Substitutions in a nanobody against a RimP N-terminal domain protein

The target is the ribosome maturation factor RimP N-terminal domain-containing protein from an Armatimonadota bacterium.

Target sequence: MKQRRRLLHQRLEELAKVAKRICPEAEISFDLNRVEEIDAWLQVIVPDGKEEEVHDALRPLSEDIHQRDNLWIGLRILERSEVKDFELAGKERGG

Starting nanobody, numbered sequentially along the chain: QVQLQESGGGLVQPGGSLRLSCAASGSLFGITELGWYRQDPGKGRELVALILSTGVTVYAGSVKGRFTISRDNAKNTVYLEMSSLKPEDTAVYYCNAIKEISLDEEESFWGQGTQVTVSS

Structure prediction before any mutation:
Amino acid sequence: MKQRRRLLHQRLEELAKVAKRICPEAEISFDLNRVEEIDAWLQVIVPDGKEEEVHDALRPLSEDIHQRDNLWIGLRILERSEVKDFELAGKERGG
Amino acid sequence: QVQLQESGGGLVQPGGSLRLSCAASGSLFGITELGWYRQDPGKGRELVALILSTGVTVYAGSVKGRFTISRDNAKNTVYLEMSSLKPEDTAVYYCNAIKEISLDEEESFWGQGTQVTVSS
Repeated sequence: MKQRRRLLHQRLEELAKVAKRICPEAEISFDLNRVEEIDAWLQVIVPDGKEEEVHDALRPLSEDIHQRDNLWIGLRILERSEVKDFELAGKERGG
Repeated sequence: QVQLQESGGGLVQPGGSLRLSCAASGSLFGITELGWYRQDPGKGRELVALILSTGVTVYAGSVKGRFTISRDNAKNTVYLEMSSLKPEDTAVYYCNAIKEISLDEEESFWGQGTQVTVSS
């Protein structure tokens, strides 16, 4: 358990580094709560128009991590306008 | 200590092709990433392509489909095969190596750069 969780965090950091090399403006966060068969989620918020580029770059790496380490890391790549839309809607409702 | 030497730059016409080479020497233990970046005068370096120690490759969107990164482990050489070159590809191209020192620490090594100029 401890060794697997440490490895999981290490692999998330590696994915985050690659995301930042592709897209220095990327905002990275980790969700370490295991849900079903997914061990963790990497969330990456990118400028509009960059989602496909970042996702395509990270997918082979996440697949490689799964094959070699038996770790399932989900990729959630969001565009900044999507995030702003959620934030605006939240402000309208109650601040 | 890692030393990187680029070669293969030059002047080409639009639509042309070039192959850049980067010979790596010195202590290569711990190198996790090799890549190509490029820089216009007065601007920062931007990623062009990466190849990870696992063999996974990564490309900037502007070059995907036109450029191919590869490596020859026997020669400790990284290549960038560039095709369908456009004037906006004009830049100094730099080879880069990333050495992992620890989980939280990495060291970056750069070559001297090779000029690629695409013009009529």

All structures and binding outcomes here come from computational prediction, not measurement.

Trial 1 makes I98->Y in the nanobody's CDR3, and the variant is predicted to bind much more weakly. I98 only grazes target R21, and with tyrosine the complex cannot be modelled reliably. There may be too little room for an aromatic ring. The starting design remains the baseline.

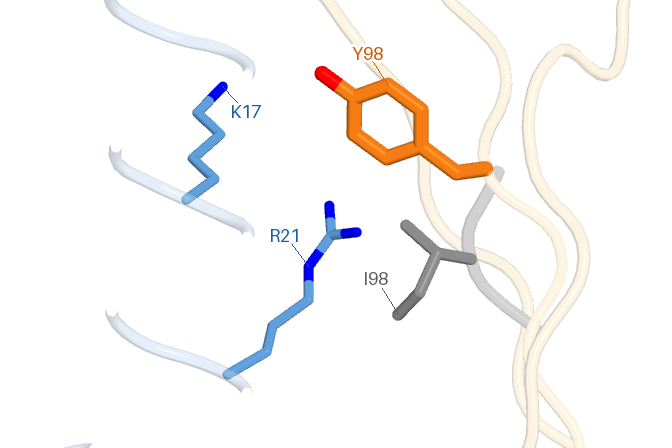
I98->Y near target K17 and R21, with the old side chain gray, the new one orange and target residues blue. These views use one predicted model apiece and draw its polar contacts as dashes; the description keeps to bonds found in a majority of the models.

Trial 2, D104->E in CDR3, is predicted to bind more tightly and becomes the baseline. Neither acid holds a steady target contact, so the benefit may be indirect. Elsewhere, binder T54 gains a backbone hydrogen bond with target R68, and binder I98 now packs against target R21.

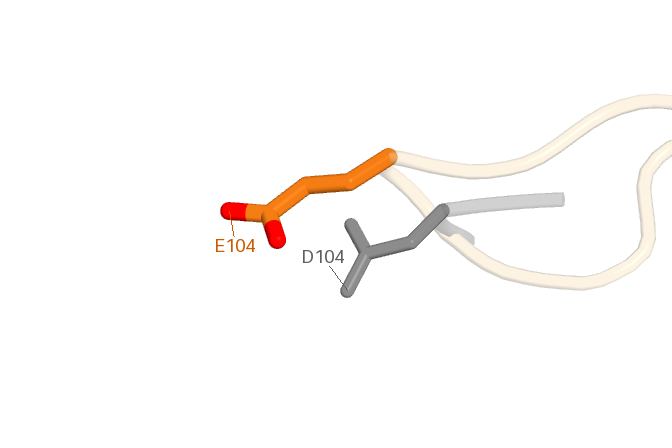
D104->E, with no target residue close enough to draw.

Trial 3 combines I98->Y + S102->D, and predicted binding is much weaker. Binder I98 was packing against target R21, S102 had no stable partner, and the variant has no dependable binding mode. Given trial 1, the tyrosine is the likelier cause.

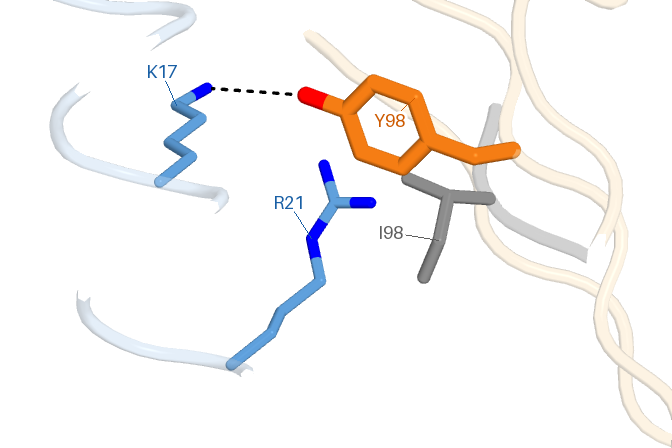
I98->Y beside target K17 and R21.

With L103->A in trial 4, the nanobody is predicted to bind more weakly. This CDR3 leucine lies against target Q10 and makes a backbone hydrogen bond with target K17, and alanine keeps neither. Since the hydrogen bond goes too, the larger side chain probably helps hold the loop against the helix.

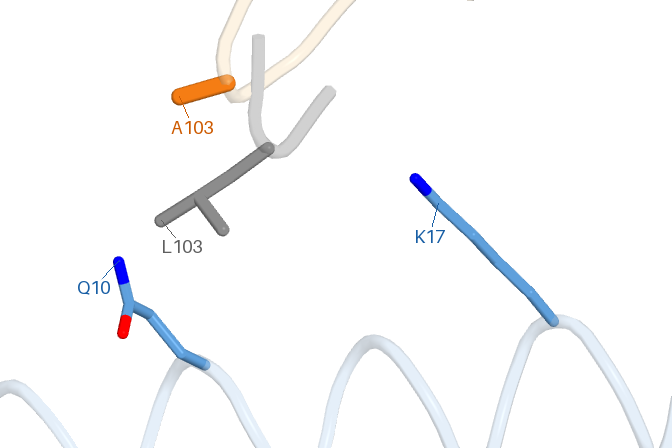
L103->A with target Q10 and K17.

Trial 5 tests I101->L + E107->L, which is predicted to weaken binding. Neither CDR3 position touches the target consistently before or after, so the contacts do not explain the loss.

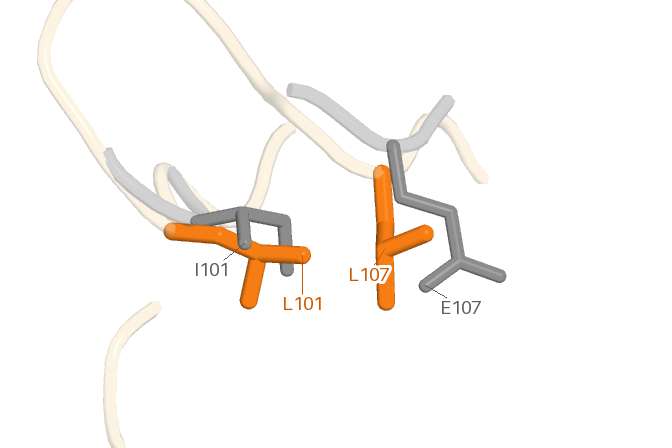
I101->L + E107->L, with no target residue within drawing range.

For T57->P + K99->R, trial 6, predicted binding is about the same, and the baseline stays. T57 in CDR2 brushed target P60, while proline has no lasting contact, and neither does either residue at binder position 99. Binder T54 loses its hydrogen bond with target R68, and binder E106 its salt bridge to target K17, which suggests that both are dispensable.

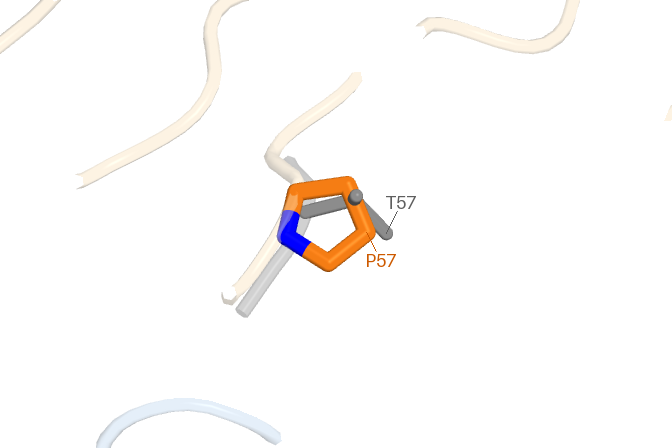
T57->P, with no target residue near enough to show.

Trial 7 introduces L50->R in CDR2 and is predicted to bind far more weakly. The leucine packs against target R21, whereas the arginine variant finds no convincing placement. Arginine's long aliphatic stem makes R21 a good partner for a hydrophobic residue, and a second positive charge beside it would plausibly repel it and crowd the site.

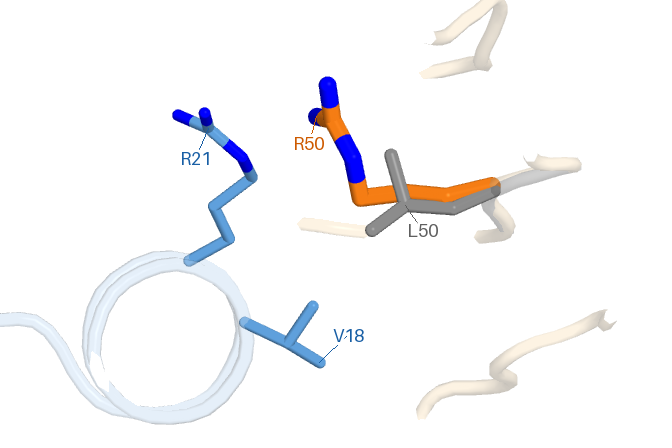
L50->R overlaid on the earlier design's pose, with target V18 and R21.

Trial 8 brings T54->S + Y59->E + L103->Y, and the nanobody is expected to bind much more weakly. In the baseline, binder T54 hydrogen-bonds with target R68, binder Y59 skims target I22 and A57, and binder L103 engages target Q10 and K17. The variant's position is uncertain, and no single substitution can be blamed.

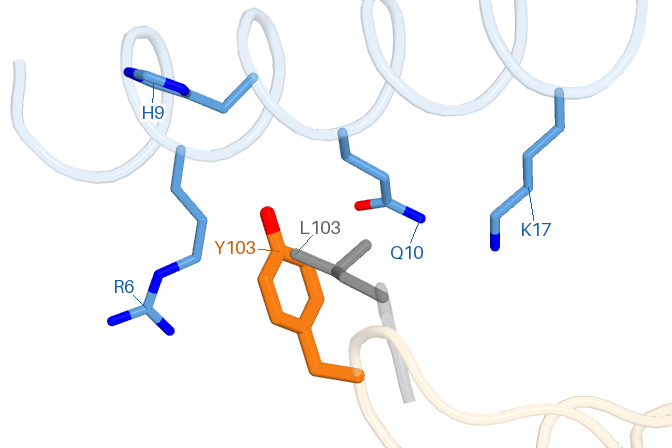
L103->Y among target R6, H9, Q10 and K17.

In trial 9, V56->L + E100->R is predicted to bind more tightly, and both substitutions enter the baseline. In CDR2, valine packed against target P60, L61 and D64, and leucine keeps the last two. In CDR3, E100 only grazed target K17, and in the starting design it sat near the like charge of target E14. Arginine forms a salt bridge with E14. That charge match is the most apparent explanation, although the two substitutions are not separated. Binder T54's hydrogen bond with target R68 disappears.

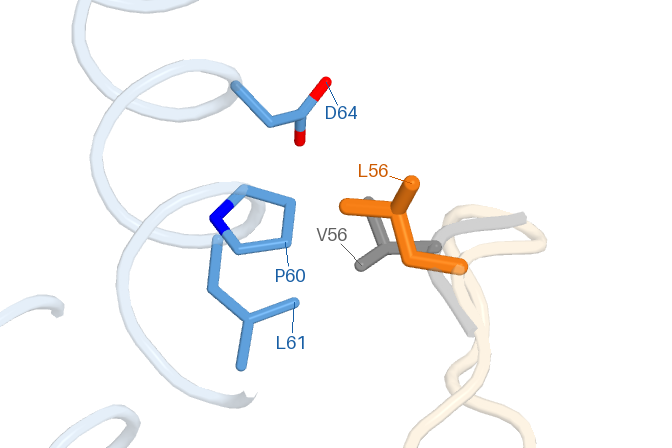
V56->L against target P60, L61 and D64.

Trial 10 is L56->I + V58->P + R100->E, with much weaker binding predicted. No reliable complex emerges. The substitutions alter the residue packing on target L61 and D64, replace the valine lying on target V18, I22 and L61, and put an acid where the salt bridge to target E14 was. Proline could also distort the CDR2 strand, so several causes are possible.

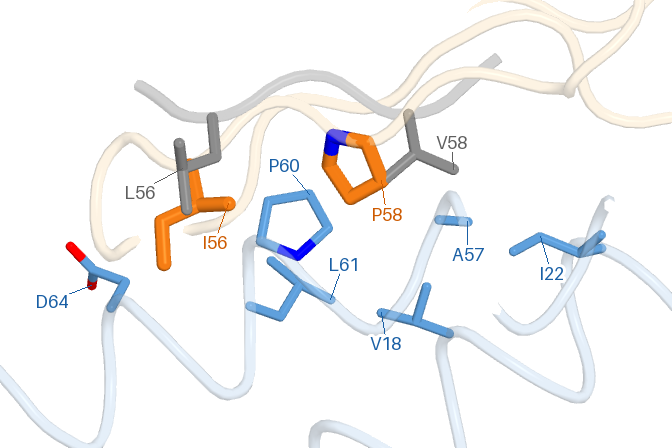
L56->I + V58->P with target V18, I22, A57, P60, L61 and D64.

V58->A alone, in trial 11, is predicted to bind far more weakly. The valine sits on a hydrophobic patch formed by target V18, I22 and L61, spanning two helices. Removing just two methyl groups leaves no trustworthy binding mode, which suggests that filling this patch anchors the nanobody.

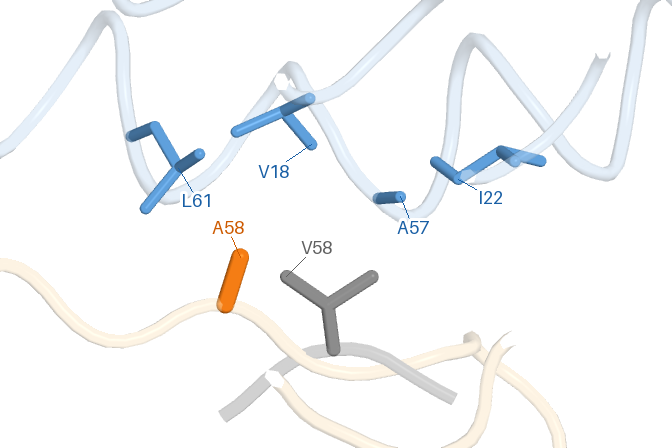
V58->A facing target V18, I22, A57 and L61.

Trial 12 joins T32->V + T57->P + L103->A and gives weaker predicted binding. Binder positions 32 and 57 have no persistent target contact either way. Alanine again gives up leucine's contacts with target Q10 and K17, which, going by trial 4, could account for the result.

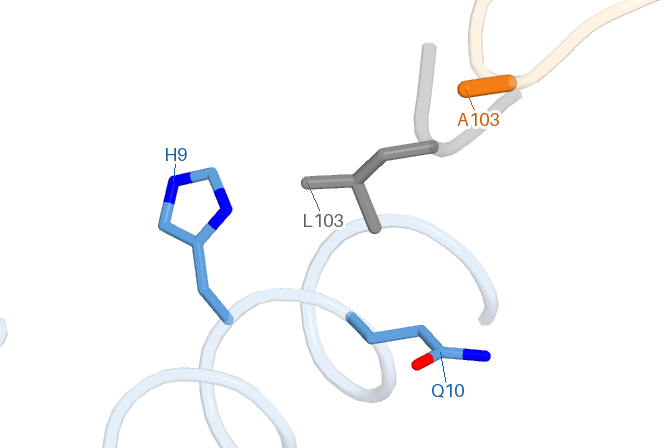
L103->A near target H9 and Q10.

Trial 13 makes L56->D + I98->F + E104->D, and the variant is predicted to bind much more weakly, with no well-defined complex. Aspartate replaces a leucine that packed on target L61 and D64, potentially setting acid against acid. Phenylalanine puts another ring where isoleucine met target R21. Binder E104, by now near the like charge of target E13, reverts to the residue disfavored in trial 2. Any of these could contribute.

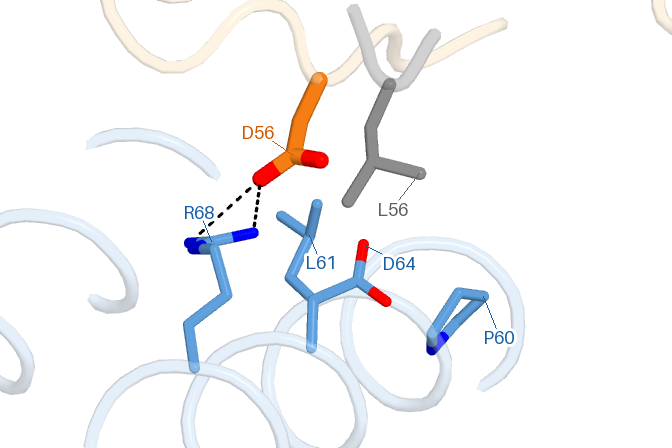
L56->D with target P60, L61, D64 and R68.

With L56->Y + Y59->R in trial 14, predicted binding is again much weaker. Binder L56 rested on target L61 and D64, Y59 had no steady partner, and the variant cannot be placed with confidence. Tyrosine may be too bulky at 56, or losing the ring at 59 may unsettle the nanobody itself.

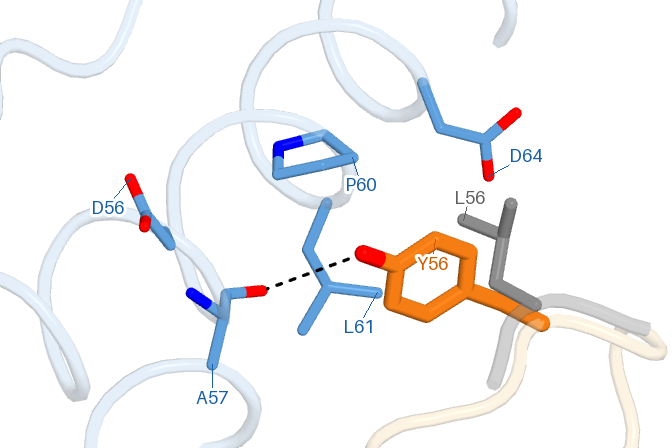
L56->Y with target D56, A57, P60, L61 and D64.

Trial 15, L50->P + L52->I + L103->E, is predicted to bind far more weakly and yields no credible pose. The three leucines contacted target R21, L61, and Q10 with K17, respectively. Proline within a strand and glutamate near the target's acidic residues are both plausible liabilities, but their effects cannot be told apart.

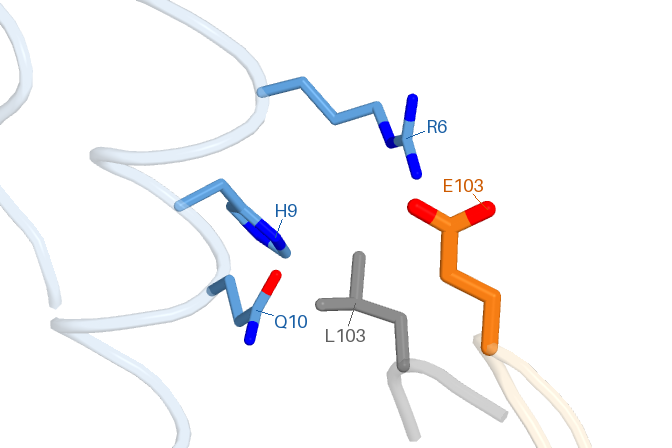
L103->E overlaid on the earlier design's pose, with target R6, H9 and Q10.

Trial 16 combines T57->P + S102->T + L103->I, which is predicted to bind more tightly and becomes the baseline. Binder positions 57 and 102 still lack steady contacts. Isoleucine gives up leucine's backbone hydrogen bond with target K17, but extends its packing from target Q10 to H9 and E13 as well. Binder E106 loses its salt bridge to target K17. Broader coverage of the helix may explain the gain, though I103 is never tested alone.

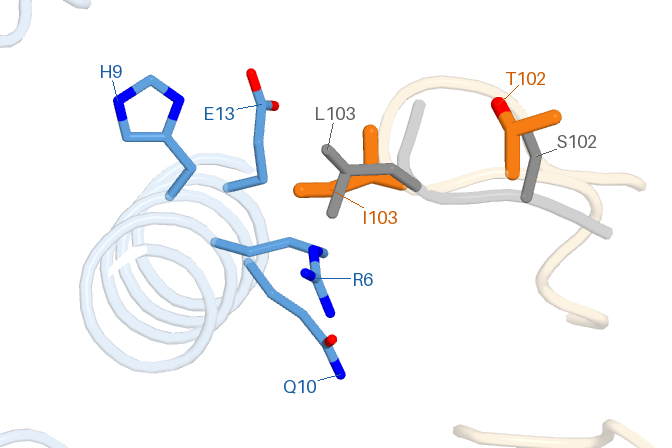
L103->I + S102->T with target R6, H9, Q10 and E13.

Trial 17 applies L56->V + R100->E, and the nanobody is predicted to bind much more weakly. Valine packs against target L61 and D64 just as leucine does. Glutamate, however, loses the salt bridge to target E14 and merely brushes target K17, while binder E106 stops packing against K17. This points to the charge at 100 as the main factor, although a contribution from 56 cannot be excluded.

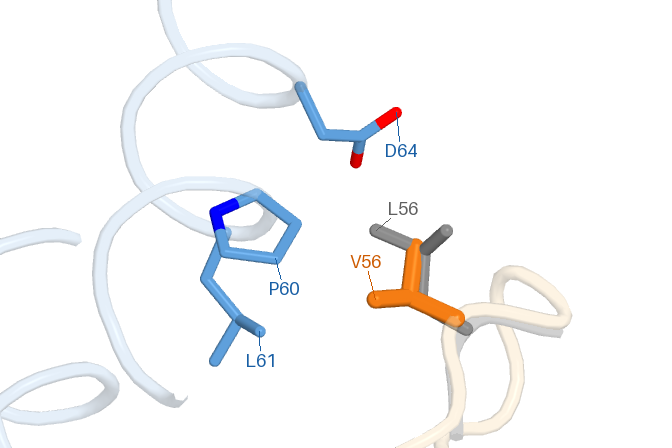
L56->V beside target P60, L61 and D64.

The best design overall is the one from trial 16, carrying V56->L + T57->P + E100->R + S102->T + L103->I + D104->E. Its interface is modelled with confidence, and it is predicted to bind much more tightly than the starting nanobody.

Final sequence: QVQLQESGGGLVQPGGSLRLSCAASGSLFGITELGWYRQDPGKGRELVALILSTGLPVYAGSVKGRFTISRDNAKNTVYLEMSSLKPEDTAVYYCNAIKRITIEEEESFWGQGTQVTVSS

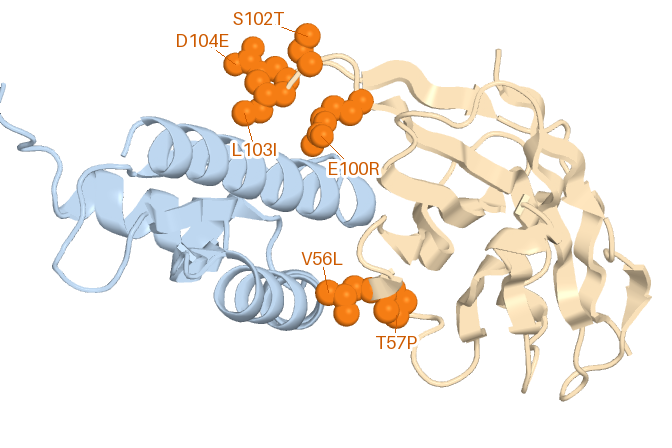
The final complex, with the target pale blue, the binder pale orange and side chains that differ from the start as orange spheres.

Against this target, the predictions favor medium-sized aliphatic side chains over the patch at target V18, I22 and L61. Binder V58 has the clearest support, with L52 and L56 also covering L61. Target R21 is surrounded by binder L47, L50 and I98 and forms salt bridges with binder E33 and E106, so it appears to want hydrophobic packing along its stem and negative charge at its tip. Of these five positions, only 50 and 98 are varied.

In CDR3, the predictions favor arginine at 100 opposite target E14, and isoleucine or leucine at 103 against the helix around target Q10. They also prefer glutamate to aspartate at 104, where the final design makes a backbone hydrogen bond with target K17 despite lying near target E13.

The clearest things to avoid, by the same predictions, are alanine at binder 58 or 103, arginine at 50 and tyrosine at 98. Acids at 56, 100 or 103, aromatic rings at 56 or 103, and proline at 50 or 58 also look unfavorable, though that evidence comes only from combined substitutions.